# Tuning a nanobody interface against a DUF1659 protein

The target was a DUF1659 domain-containing protein from Bacillales, possibly a single domain of a longer chain.

Target sequence: MAQAVLTGSKLRLVFQVGMDEEGKPILKSKTFNNIKMESTTDQLFQAATAISSLTNGMLNNLERNDSSEILAE

The binding site spanned a strand-and-loop stretch from Val14 to Leu27, a second from Thr55 to Glu63, and a helical surface including Phe45 and Thr49. The binder was a nanobody of 118 residues.

Starting sequence: QVQLVEYGGGSVQAGGYLRLSCVASGSISSFGAMGWYRQAPGKERELVASINRYYQIKYADSVKGRFTISRDNAKNTVYLQMNSLKPEDTAVYYCAAFASPYDNKSYWGQGTQVTVSS

Folding the sequences together gives this model.
Amino acid sequence: MAQAVLTGSKLRLVFQVGMDEEGKPILKSKTFNNIKMESTTDQLFQAATAISSLTNGMLNNLERNDSSEILAE
Amino acid sequence: QVQLVEYGGGSVQAGGYLRLSCVASGSISSFGAMGWYRQAPGKERELVASINRYYQIKYADSVKGRFTISRDNAKNTVYLQMNSLKPEDTAVYYCAAFASPYDNKSYWGQGTQVTVSS
Repeated sequence: MAQAVLTGSKLRLVFQVGMDEEGKPILKSKTFNNIKMESTTDQLFQAATAISSLTNGMLNNLERNDSSEILAE
Repeated sequence: QVQLVEYGGGSVQAGGYLRLSCVASGSISSFGAMGWYRQAPGKERELVASINRYYQIKYADSVKGRFTISRDNAKNTVYLQMNSLKPEDTAVYYCAAFASPYDNKSYWGQGTQVTVSS
């Protein structure tokens, strides 16, 4: 059976920082590489909330991106 | 294709209150943020209150302590409770919804007039 081994985790925050002349949102993202792979969703949410309190933007989206290696057996 | 319709606008005396509702034609749970904007004649549209999918809220300084935004995902509705209204709150109030970054769409209602007499 092939196995997947988690090799990396990233946390991406997307903020709405304004609107353009057409009323569309202006979005900015910040990605944190090398997040501890054992981090829980609650821990990541608490971290994102703290970061959001330091900026004028409104958090629009929060993502965890995981990378895995596929191994035989 | 989400349509937004505002309800609850009208005329009140200073010190009064109004409650605005924004009803969406579809689910609002996946939008990144929803909020209320207002535009008075001759002025630029400004943010009044915003609430994101995580229930985090921002208010314009001019309305803090007087206005309260809330959302009810089951009813696809966002509310704005406006208390202690002042003549300076007179404007057209627009509901807006902003999709996730993967969609980059914005949706706007037609606006509802709020008039506060001194």

Residues are numbered sequentially along each chain, not by an antibody scheme. Every structure and binding effect described here was predicted by computation, not measured. Each candidate added mutations to the template, the best design up to that point, and was compared with it. All mutations were in the nanobody.

## CDR3 and the surface around Pro25

The first candidate, I57M/N104D, left predicted binding essentially unchanged and was not kept. In CDR2, Met57 only grazed target Met58, as Ile57 had. In CDR3, Asn104 lay at the fringe of target Pro25, and Asp104 brushed both Pro25 and Lys24. Its new negative charge was near a lysine, but no salt bridge appeared.

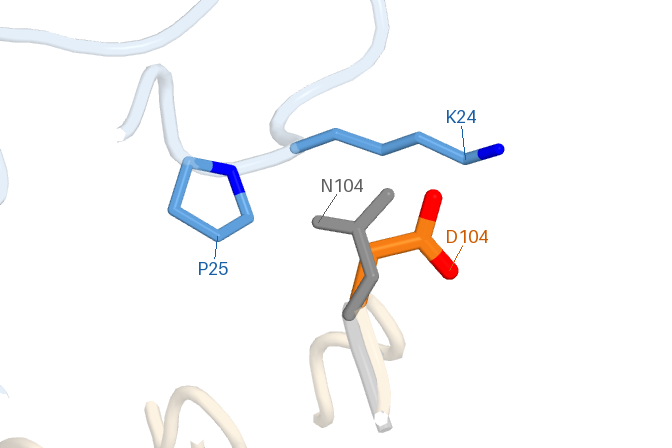
N104D beside target Lys24 and Pro25, with the old side chain in gray, the new one in orange and target residues in blue. Dashes in these pictures mark polar contacts in a single prediction; only those that persist from model to model count as bonds in the text.

F98V/S106A, both in CDR3, gave a predicted gain and became the template. Phe98 had rested against target Gln16, Met19 and Pro25, and the smaller Val98 kept Gln16 and Pro25. Position 106 traded a hydrogen bond to the target's Gly23 backbone for nonpolar contact with Met19. The framework also gained hydrogen bonds, from Tyr37 to target Gln16 and from Arg45 to the target's Asp20 backbone. Reduced bulk may have let the surfaces settle together, though neither mutation was tested alone.

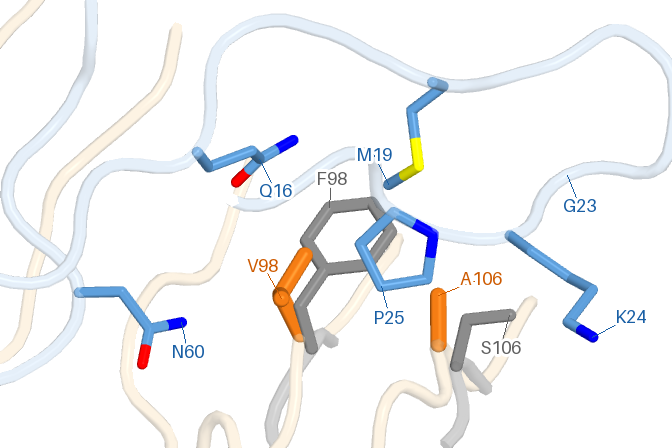
F98V/S106A among target Gln16, Met19, Gly23 and Pro25.

## Around the target's Met58

The CDR2 mutation S50M was predicted to boost binding and was carried forward. Ser50 had scarcely reached target Met58, whereas Met50 lay against it. A longer, flexible, nonpolar side chain probably helped cover a hydrophobic surface that this template had left partly open.

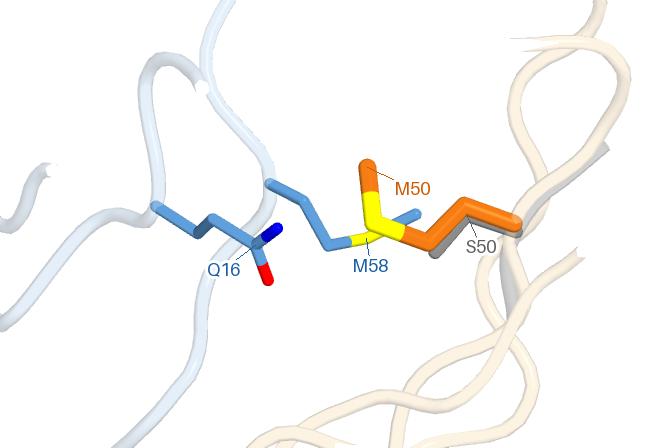
S50M with target Gln16 and Met58.

I51G ranked worse and was dropped. Both residues had only marginal contact with target Met58, but their CDR2 neighbors shifted. Arg53 gained a hydrogen bond to target Asn61 and Tyr54 leaned against that residue, while Gln56 lost its hydrogen bond to target Thr49. Ile51 usually points into a nanobody's core, so glycine may have removed support for the loop.

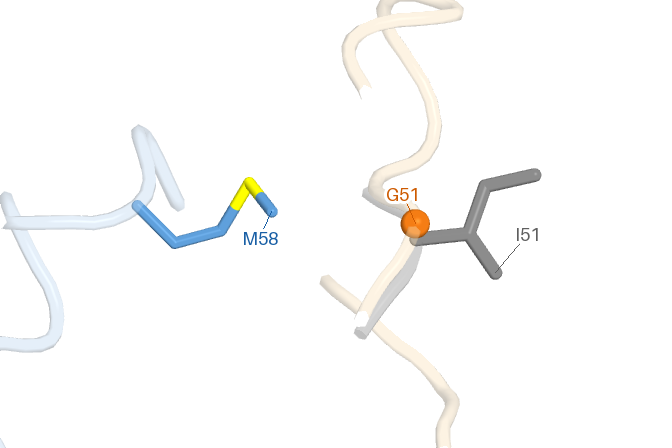
I51G near target Met58.

K58L/K105I brought a predicted loss, and the template stood. The nanobody's Lys58, in CDR2, had lain along target Gly57 and Met58, while the shorter, branched leucine only skimmed that loop. Position 105 in CDR3 remained peripheral to target Pro25. Lost reach at position 58 was the likelier cause, although the pair was not separated.

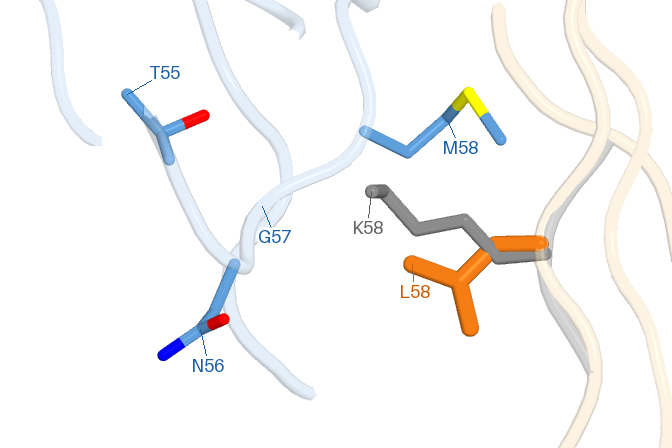
K58L alongside target Thr55, Asn56, Gly57 and Met58.

## CDR1, CDR2 and the Asn60 strand

With M34V, predicted binding held level, and the mutation was not adopted. Neither side chain at this CDR1 position made lasting contact with the target, consistent with a residue that normally faces inward.

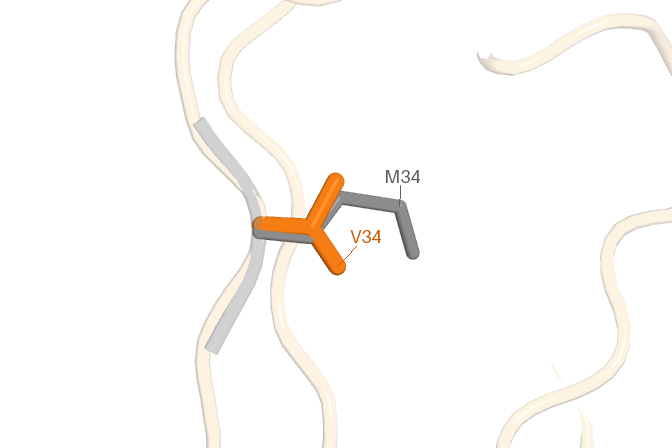
M34V, with no target residue close enough to be drawn.

G32M/N52M/R53N/V98M ranked far worse and was discarded. It yielded no reliable model of the complex, so its contacts were unknown. In the template, CDR1 Gly32 sat at the edge of target Leu59 and Asn60, and Val98 met Pro25. In CDR2, Asn52 touched target Met58 and hydrogen-bonded to the Leu59 backbone, while Arg53 bonded to the Asn60 backbone. Added bulk or disruption of those bonds could each have been responsible.

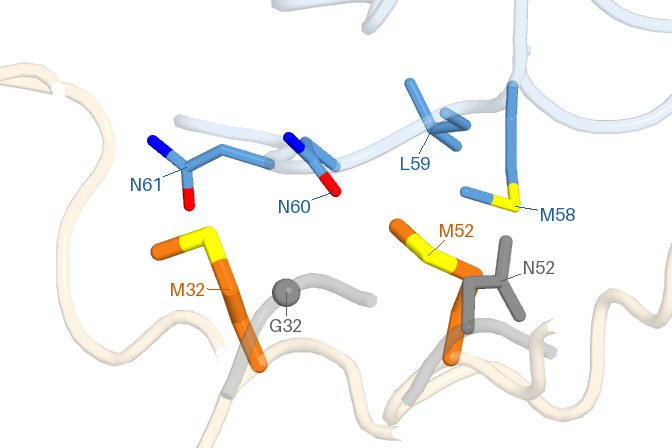
N52M and G32M beside target Met58, Leu59, Asn60 and Asn61.

A large predicted loss followed N52L/R53Q, which also could not be placed dependably on the target and was set aside. Leucine resembles asparagine in size, but its side chain cannot hydrogen-bond to the target's Leu59 backbone. Glutamine lacks arginine's reach and charge. Together with the previous candidate, this suggested that the polar pair mattered, without showing which member mattered more.

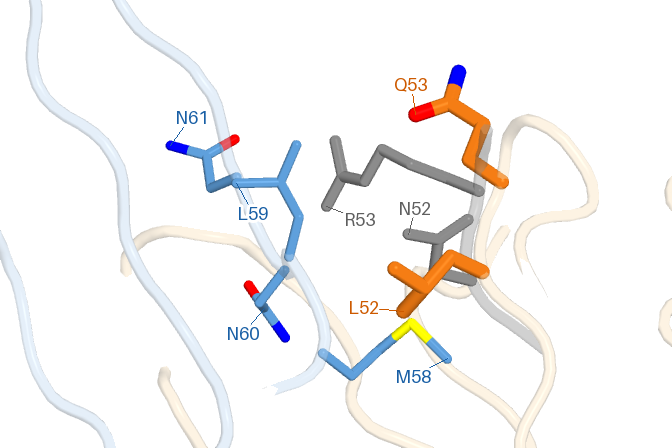
N52L/R53Q laid onto the template's pose, near target Met58, Leu59, Asn60 and Asn61.

A33R/V98T was predicted to impair binding severely and was rejected, with its binding mode unresolved. Ala33 in CDR1 had lightly touched target Gln16, Met58 and Asn60, a space that may have been too confined for a long, charged arginine. Threonine kept valine's shape but introduced a hydroxyl where the template met the nonpolar ring of target Pro25. Either could have contributed.

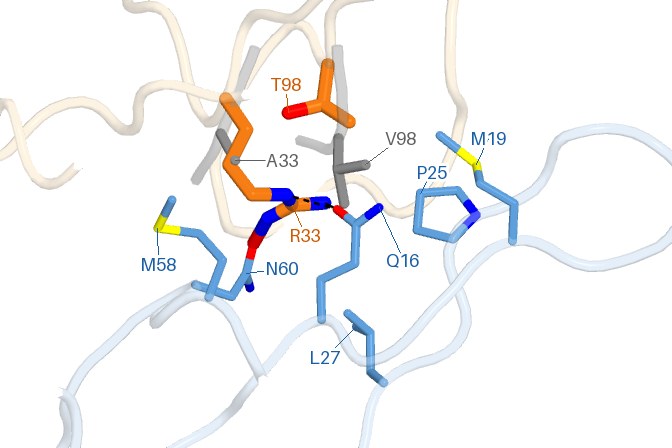
A33R/V98T amid target Gln16, Pro25, Met58 and Asn60.

## The Met19 region and the helical surface

The CDR3 mutation A106P ranked far worse and was not retained. Ala106 had contacted target Met19, whereas proline lay against Gly23, Lys24 and Pro25. Ala33 gained a backbone hydrogen bond to target Asn60 and Met50 reached target Gln16, but framework Arg45 lost its bond to the target's Asp20 backbone. The contacts alone did not explain so large a drop. Proline's rigid ring and missing backbone NH may have strained CDR3.

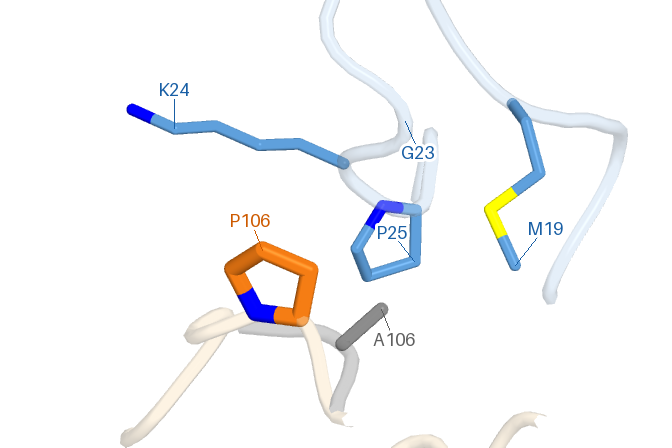
A106P next to target Met19, Gly23, Lys24 and Pro25.

Y54R/I57S, both in CDR2, was predicted to diminish binding sharply, leaving the template in place. No trustworthy complex emerged. Tyr54 had nestled against target Phe45 and Leu59 and hydrogen-bonded to the Leu62 backbone, while Ile57 only brushed target Met58. Putting a charge in place of an aromatic ring on that hydrophobic patch was a plausible cause, but the serine could not be excluded.

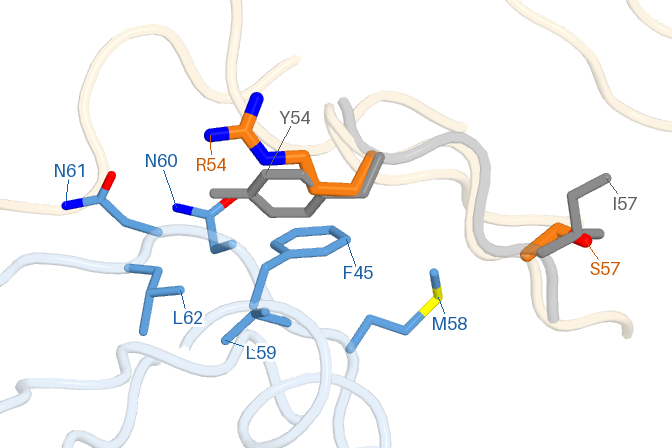
Y54R/I57S with target Phe45, Met58, Leu59 and Leu62.

## Where the loops meet Gln16, Met58 and Asn60

G32A/A33I/S100R/Y102W was predicted to improve binding and became the new template. In CDR1, glancing contacts turned into close ones, with Ala32 against target Asn60 and Ile33 against Gln16, Met58 and Asn60. In CDR3, Arg100 grazed target Asn60 and Asn61, where serine had made no lasting contact. Trp102 gave up the tyrosine's hydrogen bond and close contact with target Glu63.

Elsewhere, the nanobody's Lys58 gained a hydrogen bond to the target's Thr55 backbone and contact with Asn56, and Pro101 reached target Asn60. Better filling by CDR1 was a reasonable explanation, though no mutation could be credited individually.

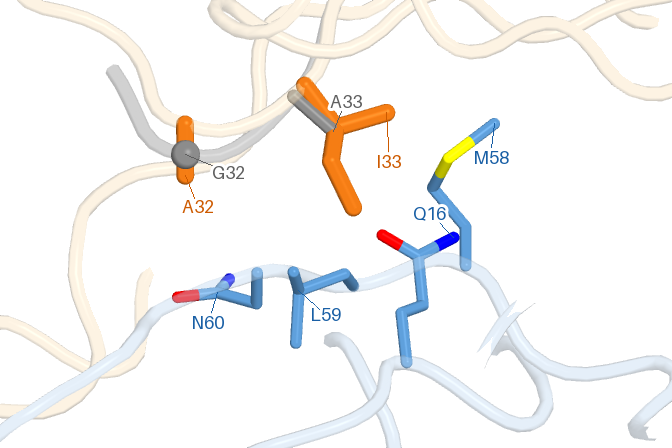
A33I and G32A facing target Gln16, Met58, Leu59 and Asn60.

A99Q made no appreciable difference to predicted binding and was left out. This CDR3 position hydrogen-bonded to target Asn60 through its own backbone, which glutamine did just as alanine had. The longer side chain added no contact.

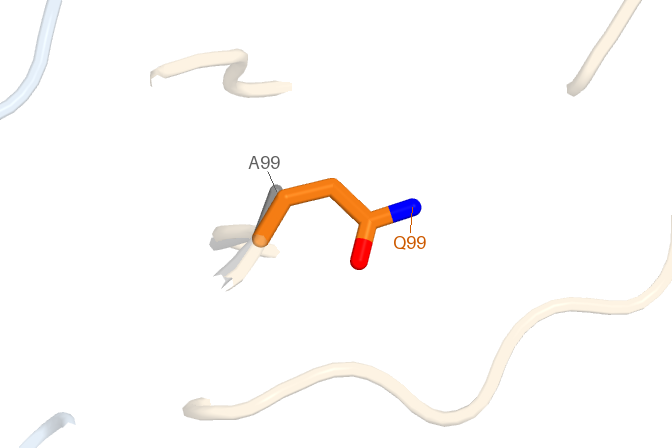
A99Q, with no target residue near enough to be shown.

The reversion M50S ranked about level with the template, so Met50 stayed. Serine again only skimmed target Met58, and the nanobody's Lys58 lost close contact with target Asn56 and Gly57. Methionine's earlier advantage thus seemed to depend on context. Ile33 now also covered target Met58, perhaps making Met50 partly redundant.

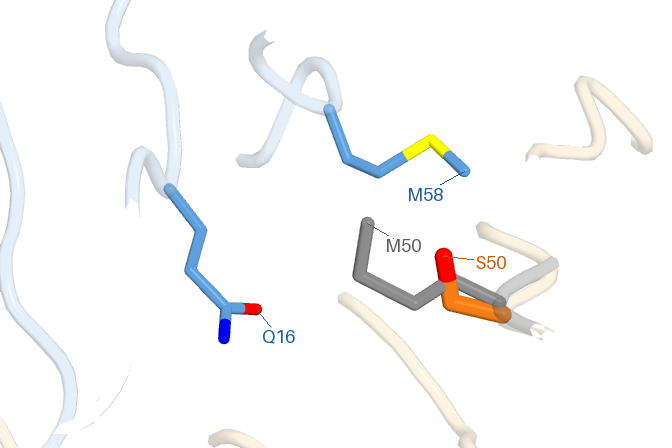
M50S near target Gln16 and Met58.

For I33Y the result was a large predicted loss, with no dependable binding mode, and Ile33 was retained. Isoleucine had fitted among target Gln16, Met58 and Asn60, where a long, rigid aromatic side chain probably lacked room. This single mutation supported the size limit suggested by the Arg33 candidate.

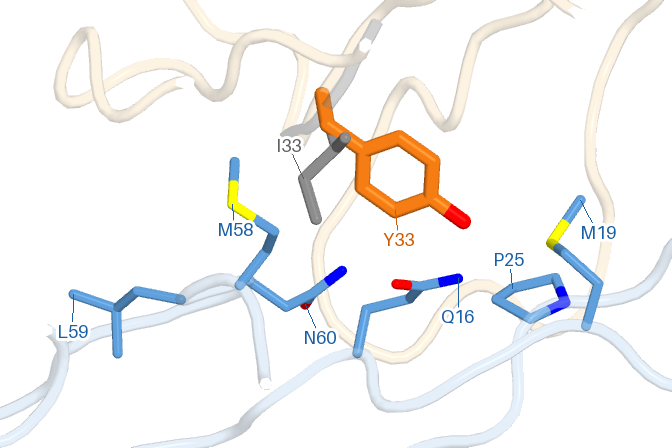
I33Y among target Gln16, Met58, Leu59 and Asn60.

A32K/I33A/N52H/A106E ranked far worse and was abandoned, its position on the target uncertain. It removed the Ile33 side chain's bulk and replaced Asn52, which had bonded to the target's Leu59 backbone. It also put charges where small alanines had sat, against target Asn60 at position 32 and near Met19, Gly23 and Pro25 at position 106. The effects could not be disentangled.

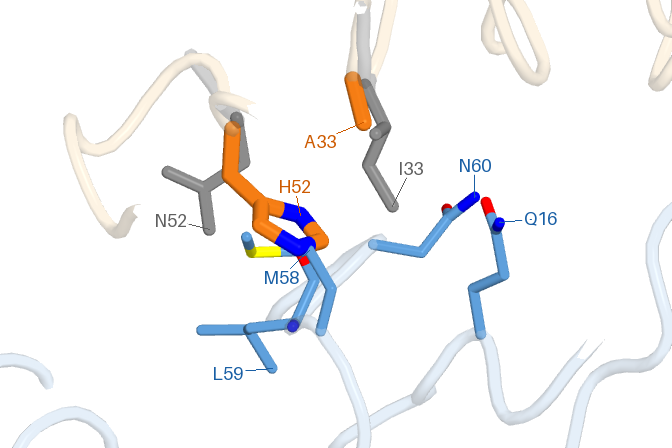
I33A and N52H laid onto the template's pose, beside target Gln16, Met58, Leu59 and Asn60.

## What the target favors

The best design carried G32A/A33I/S50M/F98V/S100R/Y102W/S106A. It ranked far better than the starting nanobody in predicted binding, with moderate confidence in the modelled interface.

Final sequence: QVQLVEYGGGSVQAGGYLRLSCVASGSISSFAIMGWYRQAPGKERELVAMINRYYQIKYADSVKGRFTISRDNAKNTVYLQMNSLKPEDTAVYYCAAVARPWDNKAYWGQGTQVTVSS

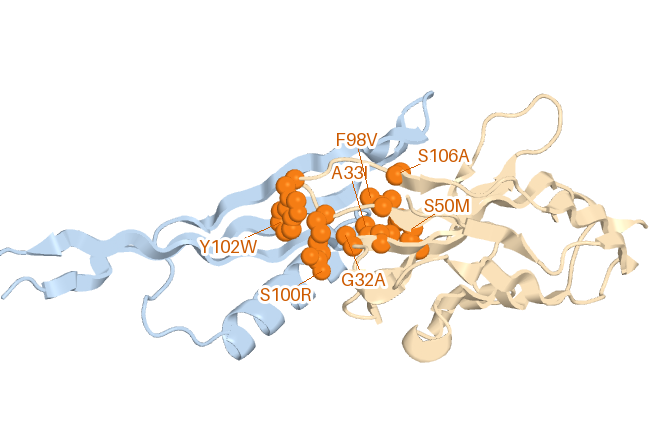
The whole final complex, with the target in pale blue, the nanobody in pale orange and side chains that differ from the start as orange spheres.

The predictions favored well-fitted nonpolar side chains around the target's Gln16, Met58 and Asn60: a small residue at nanobody position 32, a medium branched one at 33, and methionine at 50, which seemed dispensable once Ile33 was present. They also favored keeping CDR2's aromatic Tyr54 against target Phe45 and Leu59, and its polar Asn52, Gln56 and Lys58 for hydrogen bonds to the Leu59 backbone, Thr49 and the Thr55 backbone, respectively.

In CDR3, the preferred design had compact Val98 against target Pro25, a small residue at 106, a backbone hydrogen bond from position 99 to Asn60, and Pro101 against Val14, Asn60 and Asn61. Framework Tyr37, Arg45 and Trp108 held the target's Gln16-to-Gly23 stretch, although they were never varied.

The predictions argued most directly against tyrosine at 33, glycine at 51 and proline at 106. Combined mutations also counseled caution about replacing the Asn52 and Arg53 pair, Tyr54 or Lys58, and about putting long or charged side chains at 32 and 33.